Side-chain preferences of an antibody Fv modelled against a Brocadia ATPase

A methionine projects from a helix at the centre of this site, beside a hydrophobic patch of β-strand. The target is an ATPase from Brocadia, possibly a single domain, and the binder is an antibody Fv. No experiment underlies the structures or binding outcomes here; all are computed.

Target sequence: MRGKKAIGFEVKAATVWKKEYSGVLNQRFREKLLQKCFGIYLGDTRLKDHEVHVLPLKEFMRDIALGKILNIA

Starting Fv: VH: EVQLVESGGGLVKPGGSLRLSCAASGFSLNYYLMHWVRQAPGKGLEWVSSIFPAINVTYYADSVKGRFTISRDNSGNSLFLQMNSLRVEDTAVYYCARQYAGLVPPPPGTPPFNWGQGTLVTVSS VL: QSVLTQTPSASGTPGQRVTISCSGSRSTIGDGYVYWFQQFPGAAPQLLIYRNNERASGVPARFSGSKSDTSASLAISGLRSEDEAHYYCAAFDVDTYLHVFGGGTKVTVL

The two are predicted to dock like this:
């Protein structure tokens, strides 16, 4: 496990990912507090907003159950 | 070293309640897919419930849905199973299990699926 | 389709090859990953195989896993008396997000 850095998550009950949803995670990544950042939402498309990997909820859960989540970053 | 230690099993009457605990050490359970799996005497393994890392989404087998609740306490690094409206067919050894979720790199040599020792629940008049 | 079907028993003599089957569906074995667990009497299960065919650390090379279409197999080559145990397949259903175990196969060494 990497040292003191955490993994950041932002979860939204929305079908469209807005840039303001990523703000805190991108800031904490720039401050070197996070090693990976995920945004989880109810839309259908994988996105990337600067350092935030934005995933549909169902795809996130499938990737978790199959052990694949780190491979998408 | 990864350890999972279940507790809280015992004898309970039908209709009663029991809360199982699983103390985890050597890893943060919030980064793993966590399960309860049971085994009735002389029978096979039956998946009971799962809780997903980070997002607290939970799933249940149809046989326990509405009666059992899985939860976790990240500060205490513990997994729980609240069992209500217990039935004789719930009699089993209950195992806590950890499944690699891909959120952190696995330590070398650590199996991607780990089991506790189990705790016995007996539901009988 | 939350069912994995295993034959209830298999047997062989020392040195023989024993194959255990696990029948599922597209959403379990077809599109998902298969786990195999070994369980000795009175003990918790232990992981043998994950991701269809990858051996867990410390598992002897005589254990191998495979899958084809919606079925999976565990093979034990060079059967030994210590391989007498129950064996379970397991999978995650990618459509329902439920988990499932097969009914188990008791391997007897004659």

Numbering runs sequentially along each chain. Binder residues are labelled VH or VL, and unlabelled residues belong to the target. Initially, VH Phe52, VH Val57, VH Tyr59 and VL Tyr97 surround Met61, while VH Leu103 bridges Phe9 and Ile64. Each mutant is built from and compared with the current lead, at first the starting Fv.

For VH I55L/VL V94G, the computed result is weaker binding. VH Leu55 keeps Phe60 and adds Val11, while VL Gly94 replaces a glancing contact with Arg62 by a backbone hydrogen bond. These apparent gains do not explain the decline.

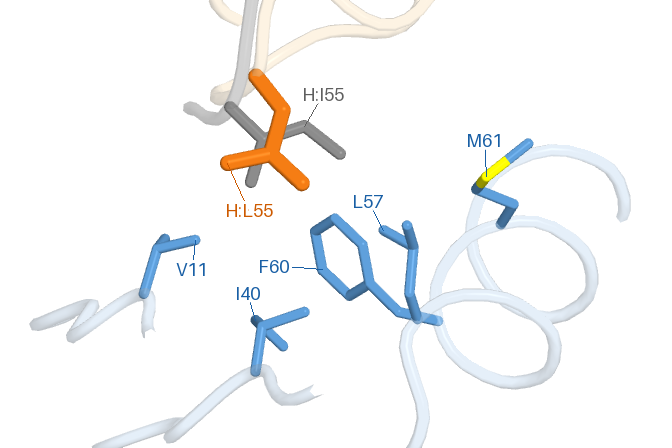
VH I55L near Val11 and Phe60, with the old side chain gray, the new one orange and target residues blue. Throughout, dashed lines are the polar contacts of just the one model drawn; only those that persist from model to model count as bonds in the text.

Between the current lead and VH L103Y/P105L, the better predicted binder is the lead. VH Tyr103 adds Ile7, Phe38 and Phe60 to the leucine's partners, and VH position 105 makes no lasting contact either way. Burying a hydroxyl or losing the proline's rigidity may outweigh the extra packing.

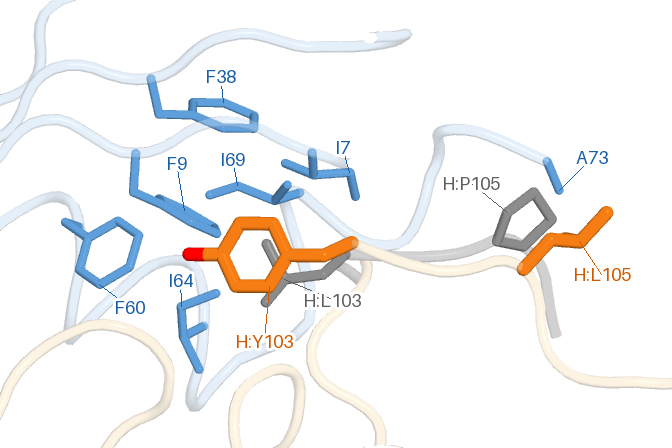
VH L103Y/P105L with Ile7, Phe9, Phe38, Phe60 and Ile64.

What VH V57I/G102D does in the model is reduce binding. VH Ile57 still meets Met61, but VH Asp102 lies against Ile69 without the glycine's main-chain hydrogen bond to Leu70. VL Tyr97 also loses its bond to Arg62, so lost hydrogen bonding is a plausible cost.

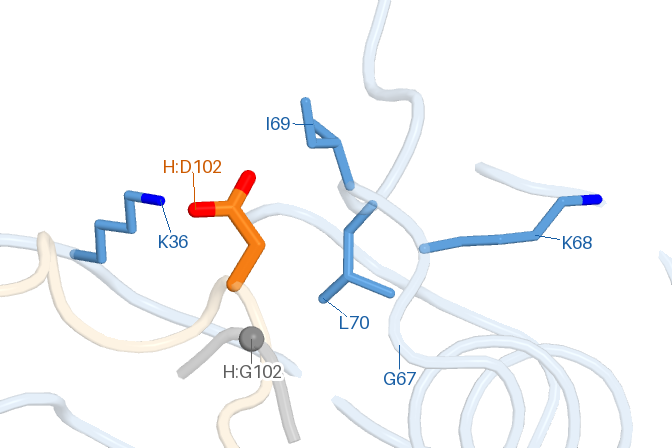
VH G102D beside Ile69 and Leu70.

The VH Y59D/G102S substitutions greatly reduce predicted affinity. VH Asp59 exchanges packing on Met61 for a salt bridge to Lys58, and VH Ser102 bonds to Asn71 instead of Leu70. The Fv shifts, and its new contacts apparently fail to offset others lost at Ile7, Met61 and Ile64.

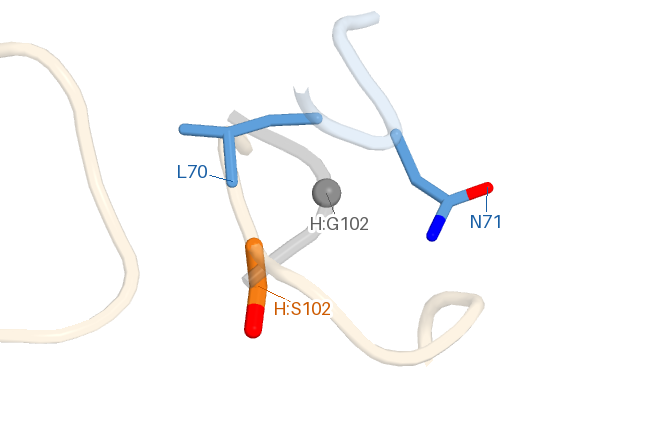
VH G102S near Leu70 and Asn71, with the earlier binder superposed on the mutant's pose.

VH F52D/P53D seems to diminish predicted affinity sharply. Both original CDR-H2 residues touch Ile64, and the phenylalanine also covers Met61. The mutant cannot be placed reliably, but two carboxylates are probably ill suited to this nonpolar surface.

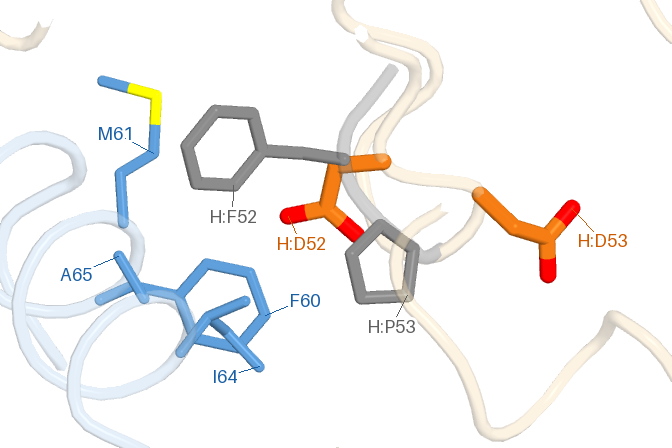
VH F52D/P53D overlaid on the lead's pose, near Met61 and Ile64.

Computation gives VH F52S/L103A much weaker binding. No dependable complex emerges. Both substitutions shorten side chains that meet Ile64, presumably also uncovering Met61 and Phe9, and their effects cannot be separated.

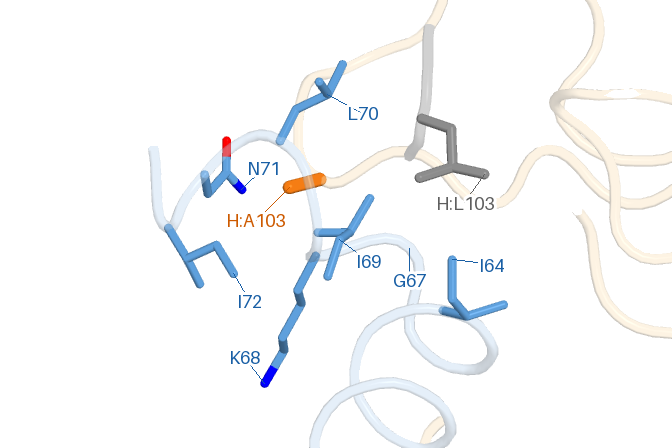
VH L103A overlaid on the lead's pose, near Ile64 and Ile69.

Of the current lead and VH F52N/Y100F, the lead is by far the better predicted binder. The mutant's placement is uncertain. VH Tyr100, which rests on Gly67, loses only a hydroxyl, so replacing the ring over Met61 and Ile64 with an amide is the likelier cause.

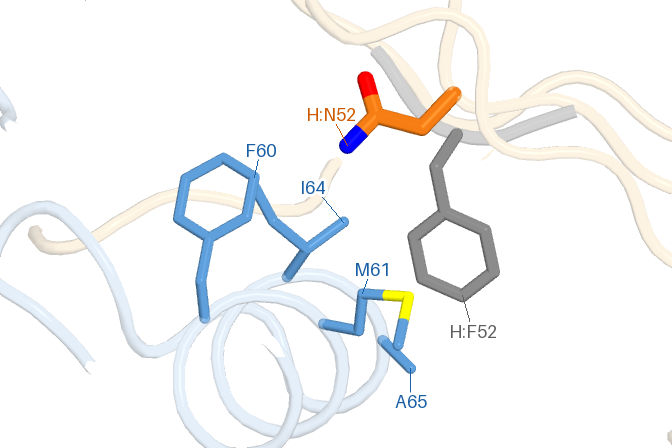
VH F52N overlaid on the lead's pose, near Met61 and Ile64.

In essence, VH P105H/VL V94L leaves modelled binding as it was. VH position 105 stays clear of the target, while VL Leu94 turns a marginal contact into packing on Arg62 and Leu66, with a backbone bond to Arg62. Losses between VH Val57 and Met61, and of the VL Tyr97 bond to Lys58, may cancel this gain. The lead is unchanged.

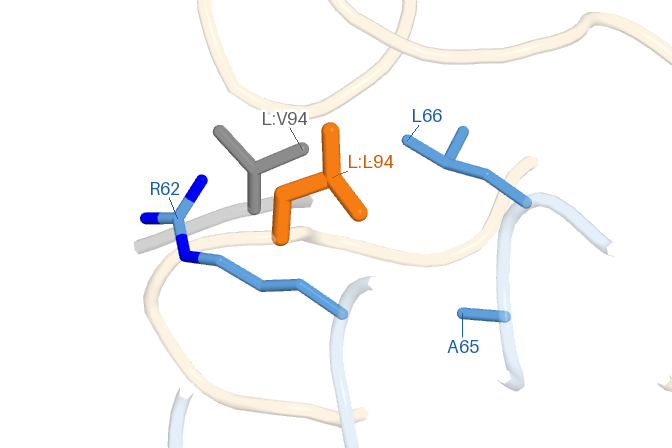
VL V94L beside Arg62 and Leu66.

The VH A101Y/G102I substitutions reduce predicted affinity. VH Tyr101 keeps Ile64, but VH Ile102 trades its main-chain bond for packing on Ile7 and Leu70. Although CDR-H2 gains some contacts, VH Leu103 leaves Phe9 and Ile64, suggesting that the added bulk displaces CDR-H3.

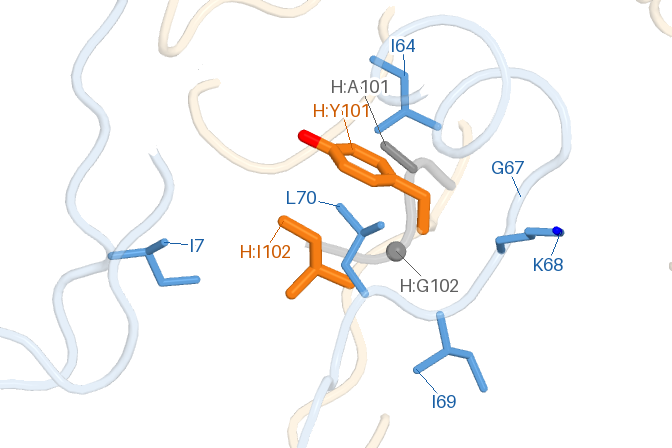
VH A101Y/G102I with Ile7, Ile64 and Leu70.

VH F52V/G102S appears to lower computed affinity severely, and its orientation on the target is unresolved. Valine is hydrophobic but may be too short to span Met61 and Ile64, while serine may disturb the backbone pairing with Leu70.

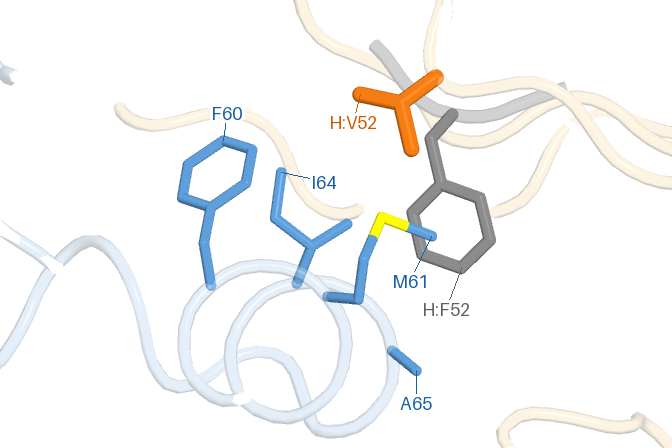
VH F52V near Phe60, Met61 and Ile64.

For VH V104F/VL Y97F, the computed result is tighter binding. Where valine only grazes Ile7, VH Phe104 packs against Ile7 and Gln35. VL Phe97 gives up hydrogen bonds to Lys58 and Arg62 but still lies against both and Met61. VH Tyr31 gains Phe9, and VH Leu103 gains Ile7. Broader coverage of the strand may explain the improvement, though neither substitution is tested alone. This mutant becomes the current lead.

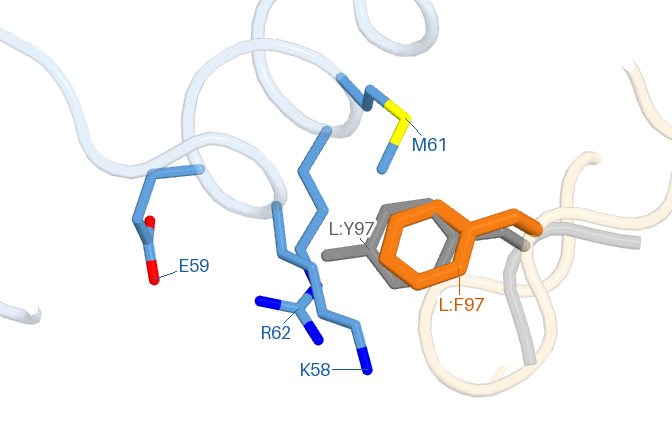
VL Y97F with Lys58, Met61 and Arg62.

Between the current lead and VH Y32D/VL Y35G, the better predicted binder is the mutant. Neither position contacts the target consistently, before or after, so the effect is probably indirect, perhaps through loop repacking. VH Phe52 gains Phe9 and Phe60, and VH Leu33 gains Ile64, while VH Pro53, VH Ile55 and VH Leu103 release Ile64, Met61 and Phe9, respectively. Both substitutions are carried forward.

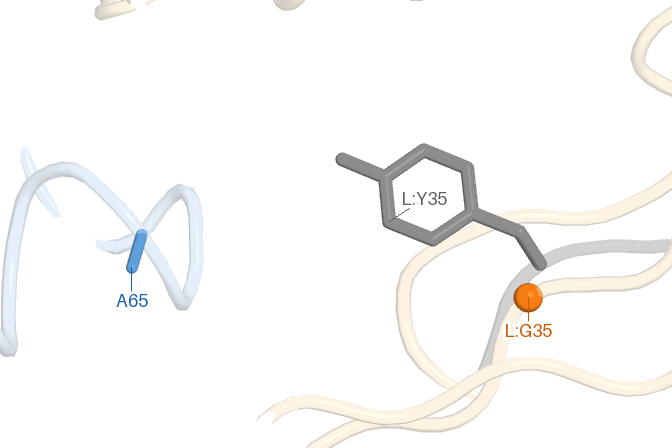
VL Y35G shown with Ala65.

The net effect of VH V57L/P112R is to leave predicted binding about the same. VH Leu57 reaches beyond Met61 to the target's Leu57 and Phe60, and VH position 112 remains off the interface. VH Phe52 loses Met61 and VH Leu103 loses Ile64, possibly offsetting the gain. Neither substitution is kept.

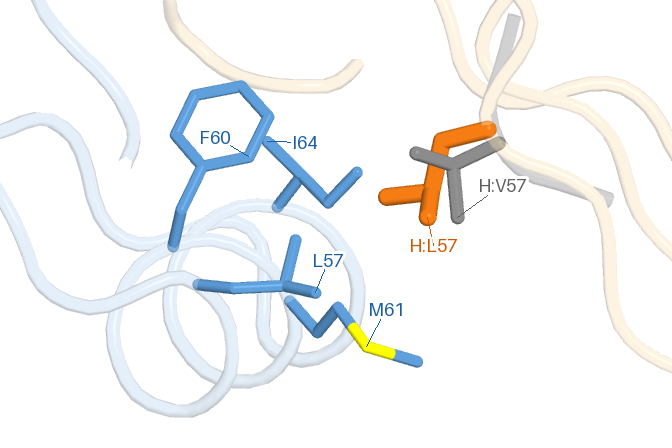
VH V57L with target residues Leu57, Phe60 and Met61.

The VH V57L/Y100E substitutions are roughly neutral for predicted affinity and are not retained. The leucine adds the target's Leu57 as VH Phe52 again loses Met61, hinting at competition for space. VH Glu100 merely brushes Gly67, and the tyrosine it replaces has no stable contact in this lead.

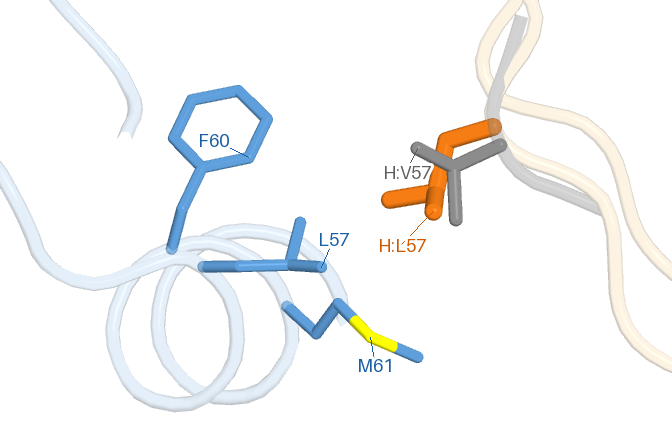
VH V57L beside target residues Leu57 and Met61.

VH N30R/V57L seems to diminish modelled affinity greatly, leaving no trustworthy pose. Because VH V57L is tolerated in other pairings, suspicion falls on the arginine. VH Asn30 has no persistent target contact, however, so the contacts offer no explanation.

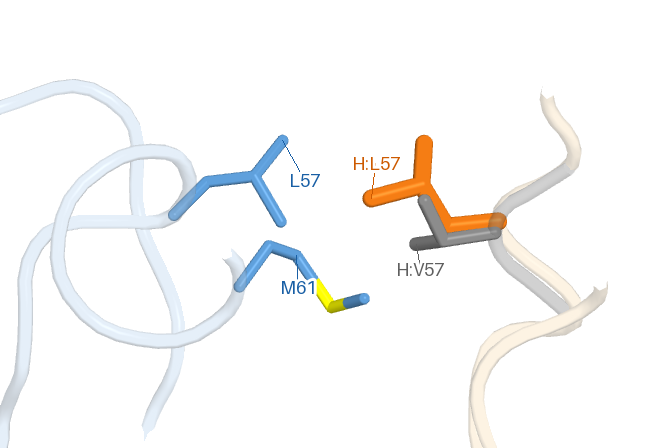
VH V57L overlaid on the lead's pose, near target residues Leu57 and Met61.

Computation gives VH L103E/VL Y33W much weaker binding. VH Glu103 abandons Ile7, Phe38, Ile64 and Ile69 for a salt bridge to Lys36, and VH Phe104 loses Lys5 and Ile7. VL Trp33 keeps Leu66 and Lys68 and adds Gly67, so the vacated hydrophobic patch is the more probable cause.

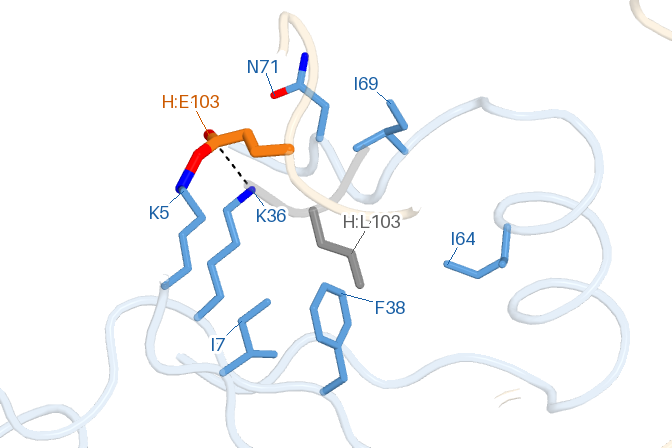
VH L103E with Ile7, Lys36, Phe38, Ile64 and Ile69.

Of the current lead and VH V57W/VL R51T, the lead is predicted to bind far better. VL Thr51 lacks the arginine's hydrogen bond to the Gly67 backbone and only skims Leu66 and Lys68. VH Trp57 retains Met61, but VH Phe52 loses it and VH Leu103 loses Ile64. Both crowding and the missing bond may contribute.

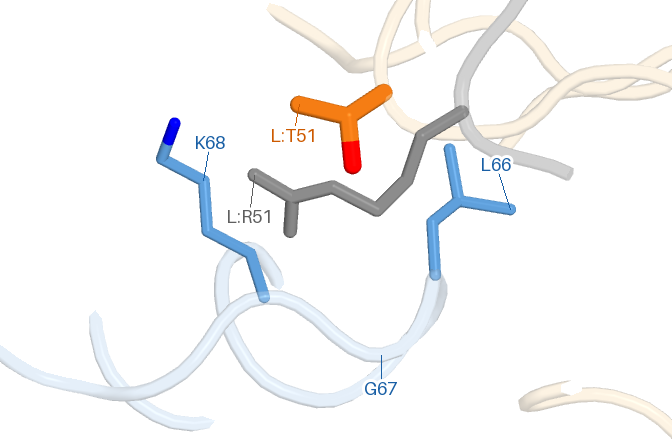
VL R51T beside Leu66, Gly67 and Lys68.

What VH G102I/VL F92D does is cut predicted binding steeply. VH Ile102 touches Gly67 instead of pairing with the Asn71 backbone. VL Asp92 keeps Ala65 but loses Arg62 and Leu66, and VH Leu33 and VH Phe52 shed helix contacts. The pair probably loosens both the loop and the packing around the helix.

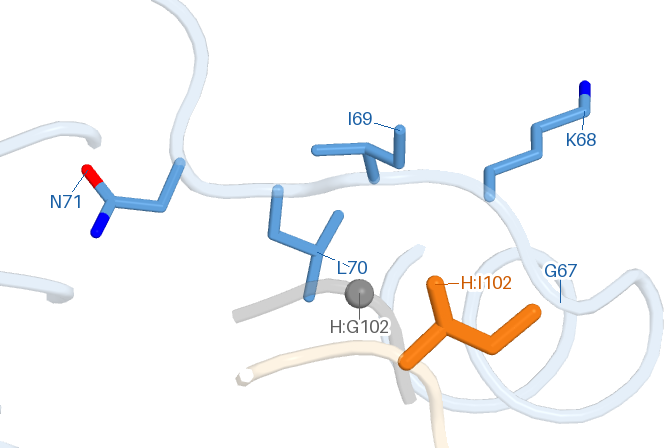
VH G102I with Gly67, Leu70 and Asn71.

The best design overall carries VH Y32D/V104F and VL Y35G/Y97F. It is predicted to bind better than the starting Fv, with moderate confidence in the modelled interface.

Final Fv: VH: EVQLVESGGGLVKPGGSLRLSCAASGFSLNYDLMHWVRQAPGKGLEWVSSIFPAINVTYYADSVKGRFTISRDNSGNSLFLQMNSLRVEDTAVYYCARQYAGLFPPPPGTPPFNWGQGTLVTVSS VL: QSVLTQTPSASGTPGQRVTISCSGSRSTIGDGYVGWFQQFPGAAPQLLIYRNNERASGVPARFSGSKSDTSASLAISGLRSEDEAHYYCAAFDVDTFLHVFGGGTKVTVL

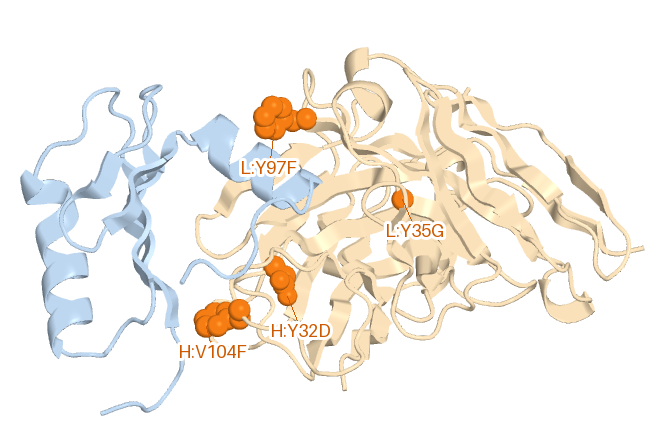
The final complex, with the target pale blue, the binder pale orange and side chains that differ from the start as orange spheres.

The predictions favor hydrophobic coverage of the helix from Phe60 to Leu66 and of the neighbouring Ile7 and Phe9. Aromatic rings at VH 52, VL 92 and VL 97 cover the helix, with no apparent need for a hydroxyl on the last. Leucine at VH 103 bridges helix and strands, and aromatics at VH 31 and VH 104 cover the strand around Ile7. The favored polar contacts are to the target's backbone, notably from VH Gln99, VH Gly102 and VL Arg51. Away from direct contact, VH Asp32 and VL Gly35 are preferred as a pair over the tyrosines.

Since all substitutions come in pairs, individual effects remain inferences. With that caveat, the predictions disfavor small or polar residues at VH 52, replacing the glycine at VH 102 or the leucine at VH 103, and trading hydrophobic packing for a carboxylate, even one that forms a salt bridge.